# Side-chain changes in a minibinder against a DUF695 domain-containing protein

The binder covered a mixed surface on its target, a DUF695 domain-containing protein. Strands supplied a largely hydrophobic patch, loops added aromatic, polar and charged side chains, and a helix near the N-terminus offered further nonpolar surface. The binder, a helical protein of 89 residues, met this site mainly through its third helix and the following loop, with help from its first and fourth helices.

Target sequence: MGLLDAIFGRTKQVQPNLDALFALPTAALTLEATAQLPPTGVGAVCFRQVEGGPFARLKAEVTTLLGGAEPEEVHDDYGYTWLVVKRQPSQMSELCTDLHAVNSTLEEAGFGPSLLCTTIGLRADDGRRCALVYLYKRGTFYPFAPVDVQRQDRDNALELQVRALVGGDLPIEPDVSRWFPVWGAPGV

Starting binder sequence: SEEEKLIKAGEEALKIYRKYKNTDDIKGLKKEIKKALKKYDGSLEFMDEVFKLFYRLAFEEDNAPKEDIKDAFELAKVLFKLVEEEKNQ

This is the structural model for those sequences.
């Protein structure tokens, strides 16, 4: 079976540690203090292939858990769907609680195999942008620093800097080849 | 089938990428990939499907060898630029 055949034939069952998301507020404080890269207050959960009716009920359930604040649904050009959650930049603990609730709700409803990542965005006044990406299936984090989405330019130097700064706060993905550029991620 | 065509085109594109990956000949790489994909389907939509195939492989495949994921990732970047260039023609 060739490498590409696997895409059409696999559903992988994964039991990630979603509580790892609660390390993000500390990491965000570190980046703000040491790299002047504050959080935007925007987070998102990425998944692939949703069915209409069951998903609509799931979204309503998520909205209730979030206190009536309906998450924004975004469909990117790459075939992925994002549920976007927003809080004030000072409310990162609340944001990560929201993101945990979204992931848990999707997982409990049977969409765990479709979950791919969770992101939070960070943005400096000087124009630097970064996301901290949680890889659902690997249980690890990596930084993604887009420069120009249309040209698919990313700032690898900033990404390595972010890894160095938050590597004590987050389990960082050690395989850099898996630092997938999530060009479709909203709020970055 | 449509899937078989996509897989065969993708495998050929990957083989071409691997031939060029240790060279500085980006122009030659793009030219050869474009020629290979046109053998299967000349449409922009098909080229975009091949791009998305490697984008998904790089993002979603967890058990493939590290070098295969890296190759898929870099090939996706090349394919994206080819799709972008074709849109602007």
């Amino acid at each position: 079976m060739g490498l590409l055949d696997a895409i059409f034939g696999r559903t992988k069952q994964v039991q990630p540690n979603l509580d790892a998301l609660f390390a993000l507020p500390t990491a965000a404080l570190t980046l703000e203090a040491t790299a002047q890269l504050p959080p935007t207050g925007v987070g998102a959960v990425c998944f692939r292939q949703v069915e209409g009716g069951p998903f609509a009920r799931l979204k309503a359930e998520v909205t209730t858990l979030l206190g009536g604040a309906e998450p924004e649904e975004v469909h990117d050009d790459y075939g992925y769907t994002w549920l976007v959650v927003k809080r004030q930049p000072s409310q990162m603990s609340e944001l990560c609680t929201d993101l945990h609730a979204v992931n848990s709700t999707l997982e409990e409803a049977g969409f765990g195999p479709s979950l791919l990542c969770t992101t939070i965005g960070l943005r400096a006044d000087d124009g630097r942008r970064c996301a901290l990406v949680y890889l659902y299936k690997r249980g690890t984090f990596y930084p993604f620093a887009p420069v120009d989405v249309q040209r698919q330019d990313r700032d690898n130097a900033l990404e390595l800097q972010v890894r160095a700064l938050v590597g004590g706060d987050l389990p960082i993905e050690p395989d850099v080849s898996r630092w997938f550029p999530v060009w479709g991620a909203p709020g970055v | 089938s449509e899937e078989e065509k996509l897989i065969k085109a993708g495998e050929e594109a990957l083989k071409i990428y691997r031939k060029y990956k240790n060279t500085d000949d980006i122009k030659g790489l793009k030219k050869e990939i474009k020629k290979a994909l046109k053998k299967y389907d000349g449409s922009l939509e098909f080229m975009d499907e091949v791009f998305k195939l490697f984008y998904r492989l790089a993002f979603e495949e967890d058990n493939a060898p590290k070098e295969d994921i890296k190759d898929a990732f870099e090939l996706a970047k090349v394919l994206f630029k080819l799709v972008e260039e074709e849109k602007n023609q």

All structures and outcomes here were computed, by modelling each complex and scoring its interface, and none was confirmed by experiment. Each variant made one change to the parent sequence, meaning the best design up to that point, and was compared with it.

## F51Y

With F51Y, in the binder's third helix, the modelled interface improved greatly. The phenylalanine had rested against target Y78. Tyrosine preserved that contact and added hydrogen bonds to target Y78 and Q152, while binder K52 and R56 settled against target Y78 and Y80, respectively. The hydroxyl probably helped by reaching polar partners without giving up aromatic packing. F51Y was carried forward.

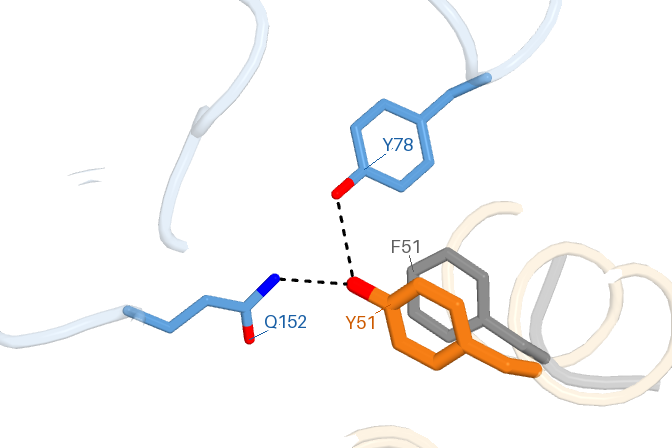
F51Y beside target Y78 and Q152, with the old side chain in gray, the new one in orange and target residues in blue. Throughout, dashed lines are the polar contacts of just the one model drawn; the text follows the consensus of the predictions, so the two can differ.

## Y55M

Y55M, one turn along the same helix, produced a large predicted loss. The tyrosine had lain among target Y78, Y80 and F180 and hydrogen-bonded to the backbone of target P181 and W183. Methionine touched only Y78 and P181, and binder F59 lost contact with target C46. A flexible hydrophobic chain was apparently a poor substitute for a flat ring in this aromatic cluster. The parent sequence kept Y55.

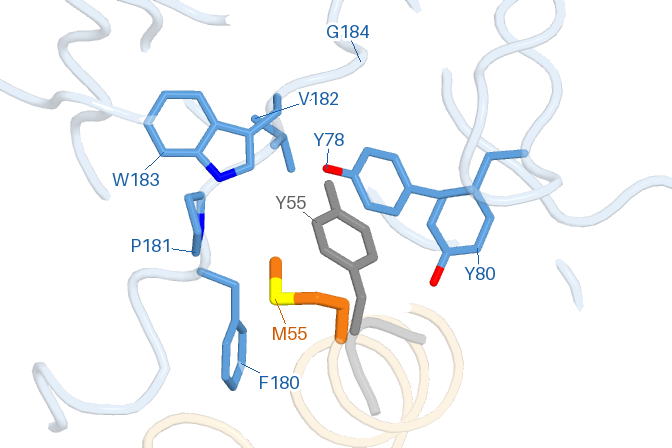
Y55M with target Y78, Y80 and the stretch from F180 to G184.

## I7L

Changing the first helix by I7L left predicted binding about the same. The binder's isoleucine had only grazed target L4, whereas leucine leaned against target F8. Trading one modest hydrophobic contact for another seemed to matter little, and the change was not kept.

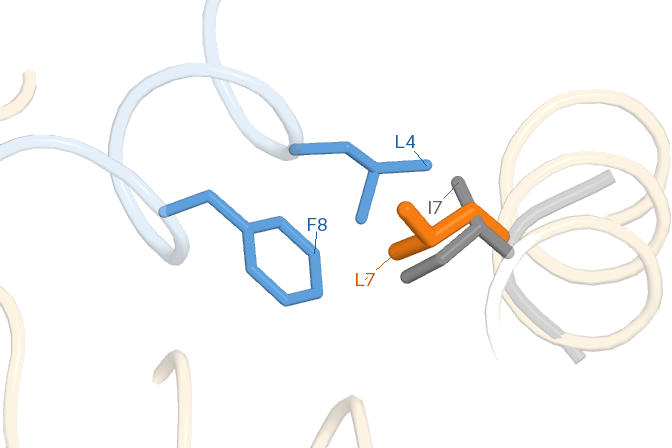
Binder change I7L near target L4 and F8.

## E3D

The E3D variant was level with the parent sequence by the score. In this comparison, neither glutamate nor aspartate held a persistent contact with the target from the start of the first helix. Shortening the side chain while keeping its charge presumably disturbed little, and E3 stayed.

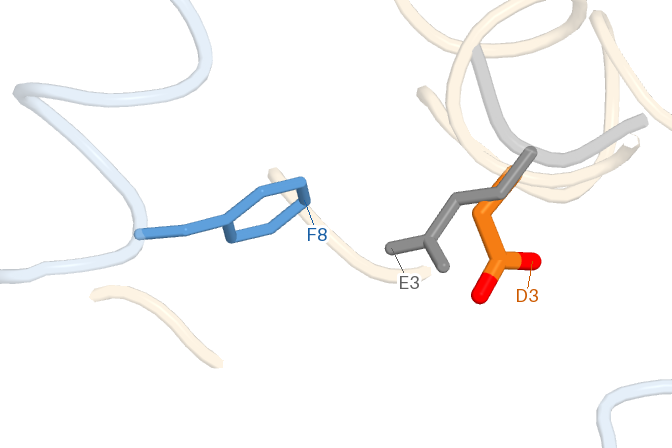
E3D shown with target F8.

## F73N

F73N, in the fourth helix, gave a better predicted binder. Phenylalanine had sat against target P181, and asparagine instead formed a hydrogen bond to the backbone of target S177. Binder D62 also gained backbone hydrogen bonds to target R138 and R178. A smaller side chain may have let the binder settle more comfortably against this target loop, although the local bond and the adjustment at D62 could not be weighed separately. F73N joined F51Y in the parent sequence.

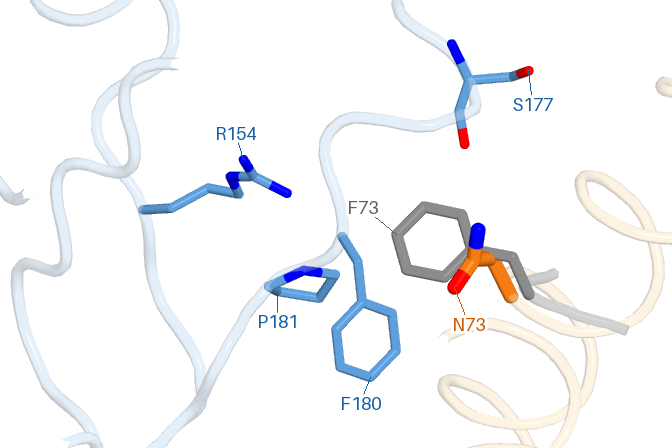
F73N among target R154, S177, F180 and P181.

## F80Q

The modelled interface deteriorated with F80Q, farther along the fourth helix. The phenylalanine ring had lain against target R151 and Q152, while glutamine touched Q152 alone. The likely cost was lost packing with no new hydrogen bond in return. F80 was retained.

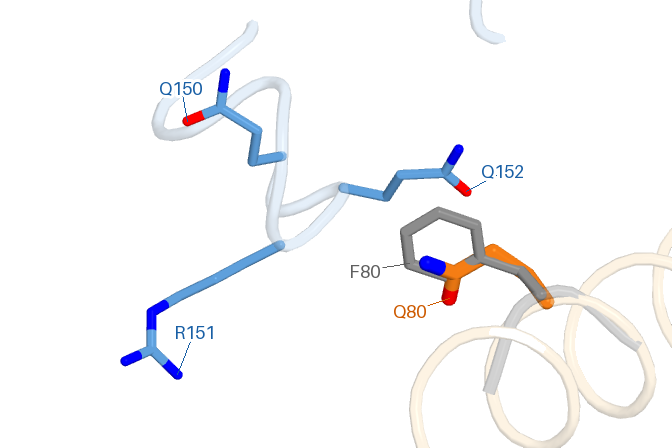
F80Q next to target Q150, R151 and Q152.

## L14A

L14A, in the first helix, made no appreciable difference to predicted binding. Both leucine and alanine contacted target L3, which suggested that the larger side chain contributed little at the interface. The parent sequence was left as it was.

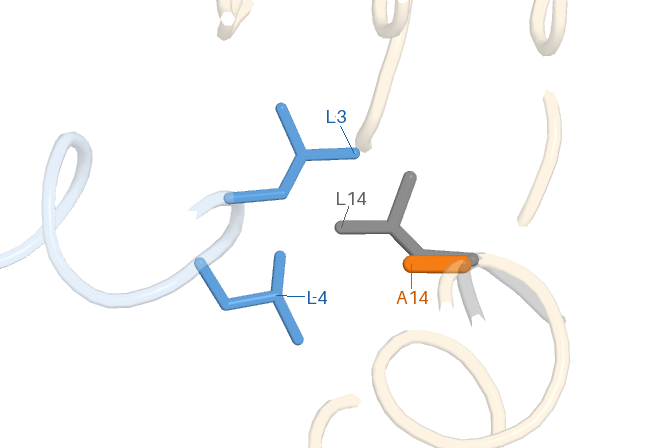
L14A alongside target L3 and L4.

## D62I

The variant carrying D62I, in the loop after the third helix, was predicted to bind more tightly. Aspartate had contacted target K137 and R138, with its backbone hydrogen-bonded to R138 and R178. Isoleucine nestled against target L135, R138 and R178 and kept the backbone bond to R178. Its neighbours gained hydrogen bonds too: the backbone of binder E60 to target K137, and binder N63 to target R138 and the K137 backbone.

An acid might seem the natural partner for these basic residues, but lysine and arginine also have long nonpolar stems. Isoleucine may have suited that surface while seating the rest of the loop better. The parent sequence became F51Y+F73N+D62I.

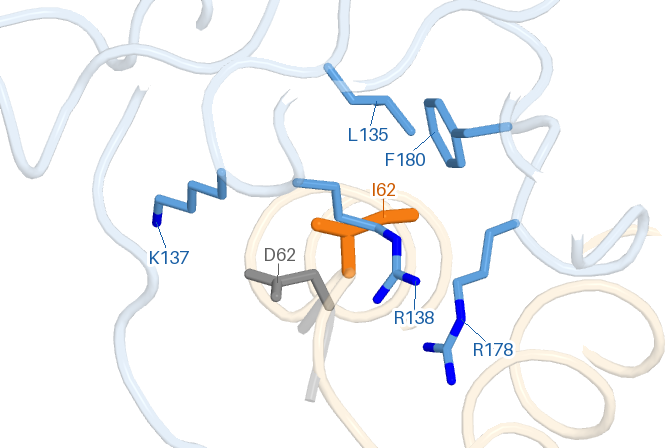
D62I with target L135, K137, R138, R178 and F180.

## Y55A

Y55A made a far poorer predicted binder. Of the tyrosine's partners, alanine reached only target Y78, giving up Y80, F180 and the hydrogen bonds to the target backbone. Nearby contacts shifted: binder F59 exchanged target C46 for L135, binder I62 lost L135, and binder L53 and R56 picked up target I7 and Y78, respectively. Those additions evidently could not make up for the missing ring, and the change was dropped.

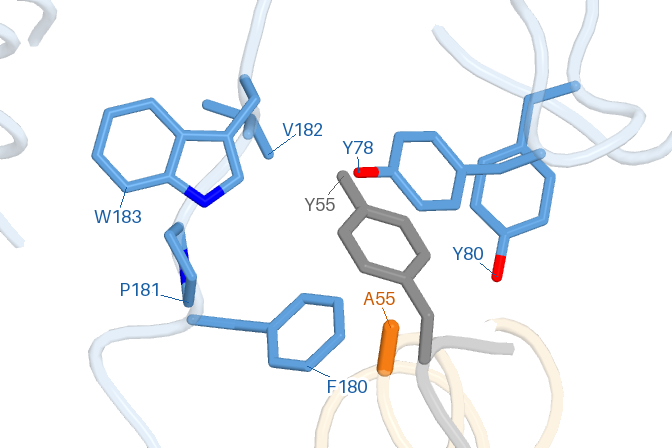
Y55A facing target Y78, Y80 and F180 through W183.

## F80S

With F80S in the fourth helix, predicted binding held steady. Serine gave up the ring's packing against target R151 and Q152 but hydrogen-bonded to Q152. Elsewhere, binder K15 met target L3, binder Y55 touched target W183 while losing its bond to P181, and binder I62 lost target L135. The new hydrogen bond may have supplied compensation that glutamine lacked, though the other shifts made this uncertain. The parent sequence still carried F80.

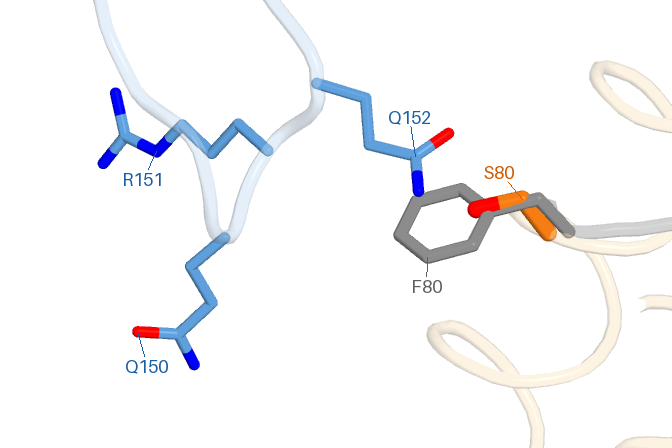
F80S beside target Q150, R151 and Q152.

## N63V

The loop change N63V brought neither a predicted gain nor a loss. Asparagine's hydrogen bonds to target R138 and the K137 backbone gave way to valine packing against target T11, K137 and R138. Polar and nonpolar contacts appeared roughly interchangeable here, and N63 remained.

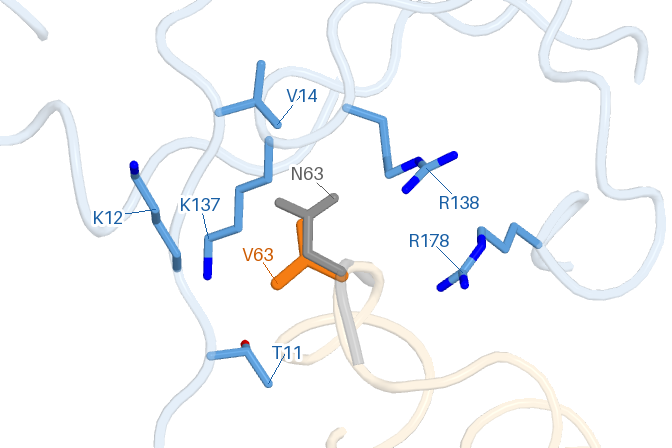
N63V amid target T11, K12, V14, K137, R138 and R178.

## E60N

E60N, at the end of the third helix, was comparable to the parent sequence by the score. Glutamate had formed a salt bridge with target R48 and touched L116. Asparagine lost those interactions but still lay against target R48 and Y80, keeping the hydrogen bond to Y80 and the bond from its own backbone to target K137. The charge pair therefore seemed dispensable while the other bonds survived. The change was not adopted.

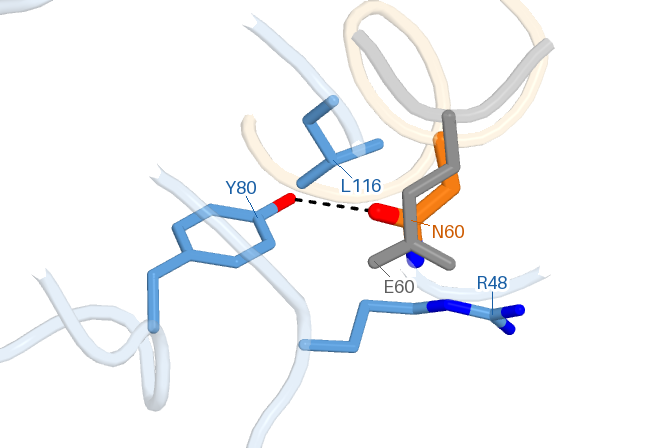
E60N with target R48, Y80 and L116.

## I7L in the F51Y+F73N+D62I background

In this later parent sequence, I7L left the modelled interface about as good as before. The binder's isoleucine had no lasting target contact, while leucine reached target L3 and I7, and binder E61 lost its contact with target F8. As earlier, extra contact with the target's helix brought no predicted advantage, so the binder kept its isoleucine.

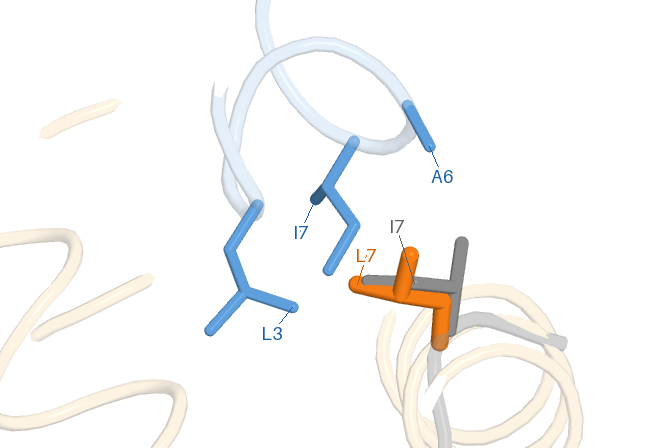
Binder change I7L near target L3, A6 and I7.

## N73L

The N73L variant was predicted to bind about as tightly as the parent sequence. Leucine replaced the hydrogen bond to the target S177 backbone with nonpolar contacts to target F180 and P181, and binder I62 lost touch with target L135. That hydrogen bond was thus not essential. Taken with F73N, the result suggested that this fourth-helix position suited a medium-sized side chain, polar or not, although leucine was never compared directly with phenylalanine. N73 stayed.

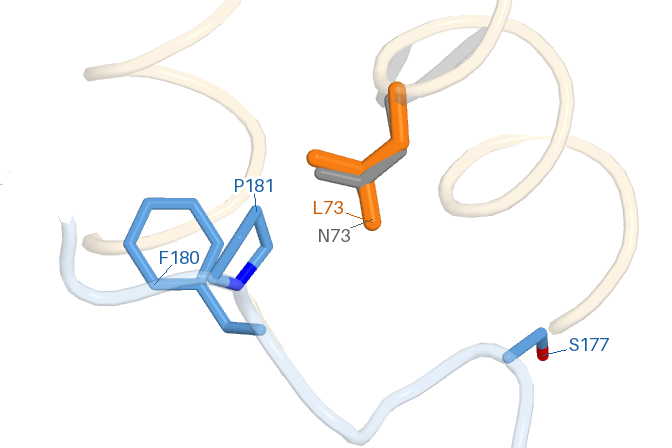
N73L next to target S177, F180 and P181.

## Y55F

Y55F had little effect on predicted binding. Phenylalanine lacked the hydrogen bonds to the backbone of target P181 and W183 but maintained contact with target Y78, Y80 and F180. Because only the hydroxyl was removed, this variant pointed to the ring as the main contribution of the position. Tyrosine remained in the parent sequence.

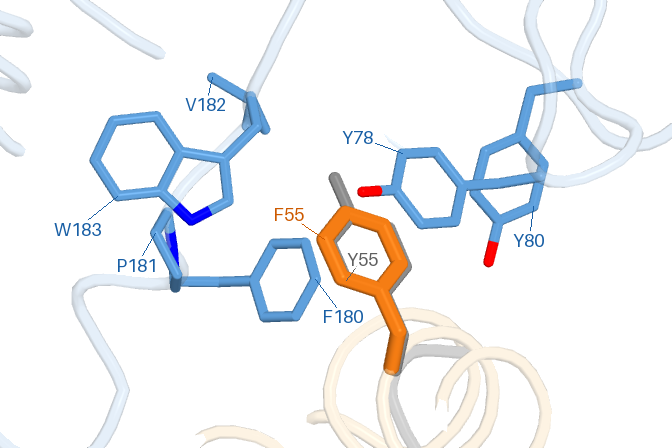
Y55F among target Y78, Y80 and F180 through W183.

## I62Y

I62Y, in the binder's loop, was inferior by the score. Tyrosine gave up packing against target L135 and R178 and lay against T11, V14, K137 and R138. It hydrogen-bonded to the target K12 backbone, and its own backbone bonded to target R138 and R178. Binder E61 also gained a backbone bond to R178, but the bonds from binder E60 and N63 to target K137, and from N63 to R138, disappeared.

The bulky ring may have pushed the loop into a less favorable arrangement despite its new contacts. No single lost contact explained the result, since other variants had shed the L135 contact or the N63 bonds without a predicted penalty. I62 was kept.

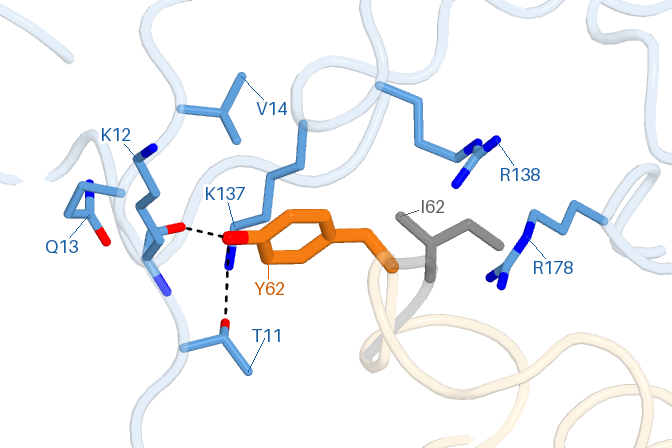
I62Y with target T11 through V14, K137, R138 and R178.

## Y55V

With Y55V in the third helix, the design was predicted to bind much more weakly. Valine touched target Y78 and F180 but lost Y80 and the bonds to the target backbone. Binder F59 also parted from target C46, as it had with methionine and alanine at this position. Since phenylalanine had managed without the hydrogen bonds, incomplete filling of the aromatic cluster was the likelier cause. Y55 was retained.

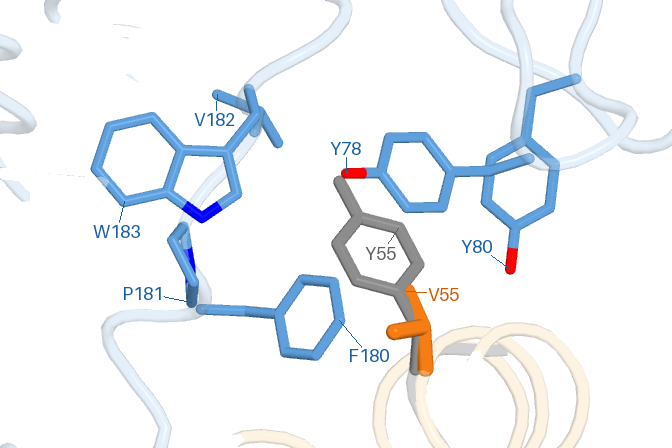
Y55V beside target Y78, Y80 and F180 through W183.

## A72V

A72V, in the fourth helix, was essentially neutral by the score. Alanine had touched target F8, whereas valine had no consistent target partner. That small contact apparently counted for little, and the change was not carried forward.

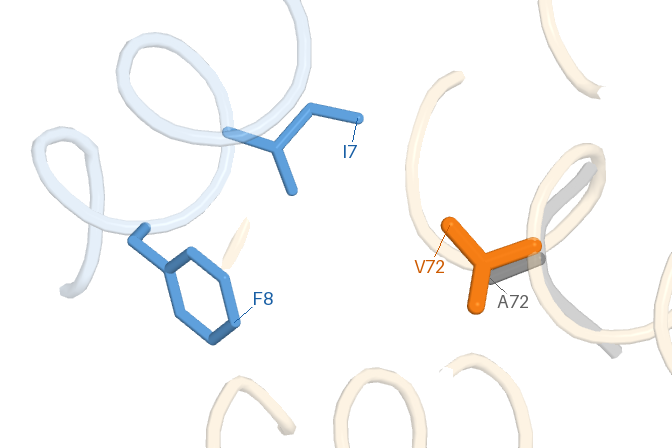
A72V shown with target I7 and F8.

## F51Y+D62I+F73N

The best design overall combined F51Y+D62I+F73N. It was a far better predicted binder than the starting sequence, and its interface was modelled with confidence.

Final binder sequence: SEEEKLIKAGEEALKIYRKYKNTDDIKGLKKEIKKALKKYDGSLEFMDEVYKLFYRLAFEEINAPKEDIKDANELAKVLFKLVEEEKNQ

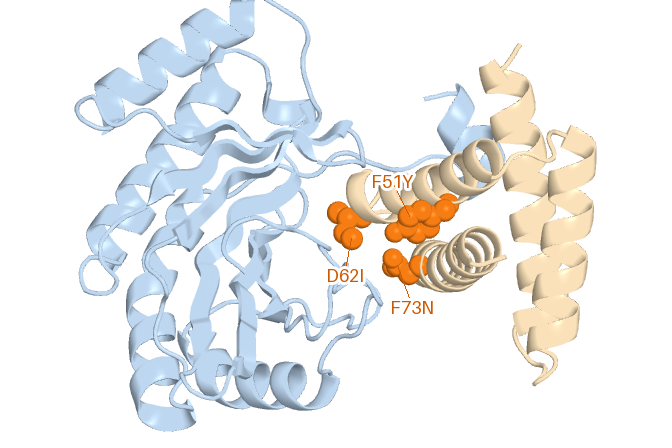
The whole final complex, with the target in pale blue, the binder in pale orange and the side chains of F51Y+D62I+F73N as orange spheres.

## What the predictions favored against this target

The predictions favored aromatic side chains along the binder's third helix. Position 55 needed a ring, tyrosine or phenylalanine, against target Y78, Y80 and F180. Position 51 preferred tyrosine, which could hydrogen-bond to target Y78 and Q152. Binder F59 occupied the hydrophobic patch around target C46, L116 and V182, but it was never varied, so its importance was inferred from contacts alone.

Beyond that helix, the models favored isoleucine at binder position 62, against target R138 and R178, and a medium-sized residue such as asparagine or leucine at 73. Position 80 accepted phenylalanine for packing or serine for a hydrogen bond to target Q152. The changes tried at binder positions 3, 7, 14, 60, 63 and 72 made little predicted difference.

By these predictions, the choices to avoid were above all methionine, alanine or valine at 55, followed by aspartate or tyrosine at 62, phenylalanine at 73 and glutamine at 80. Phenylalanine at 51 also forfeited a large predicted gain.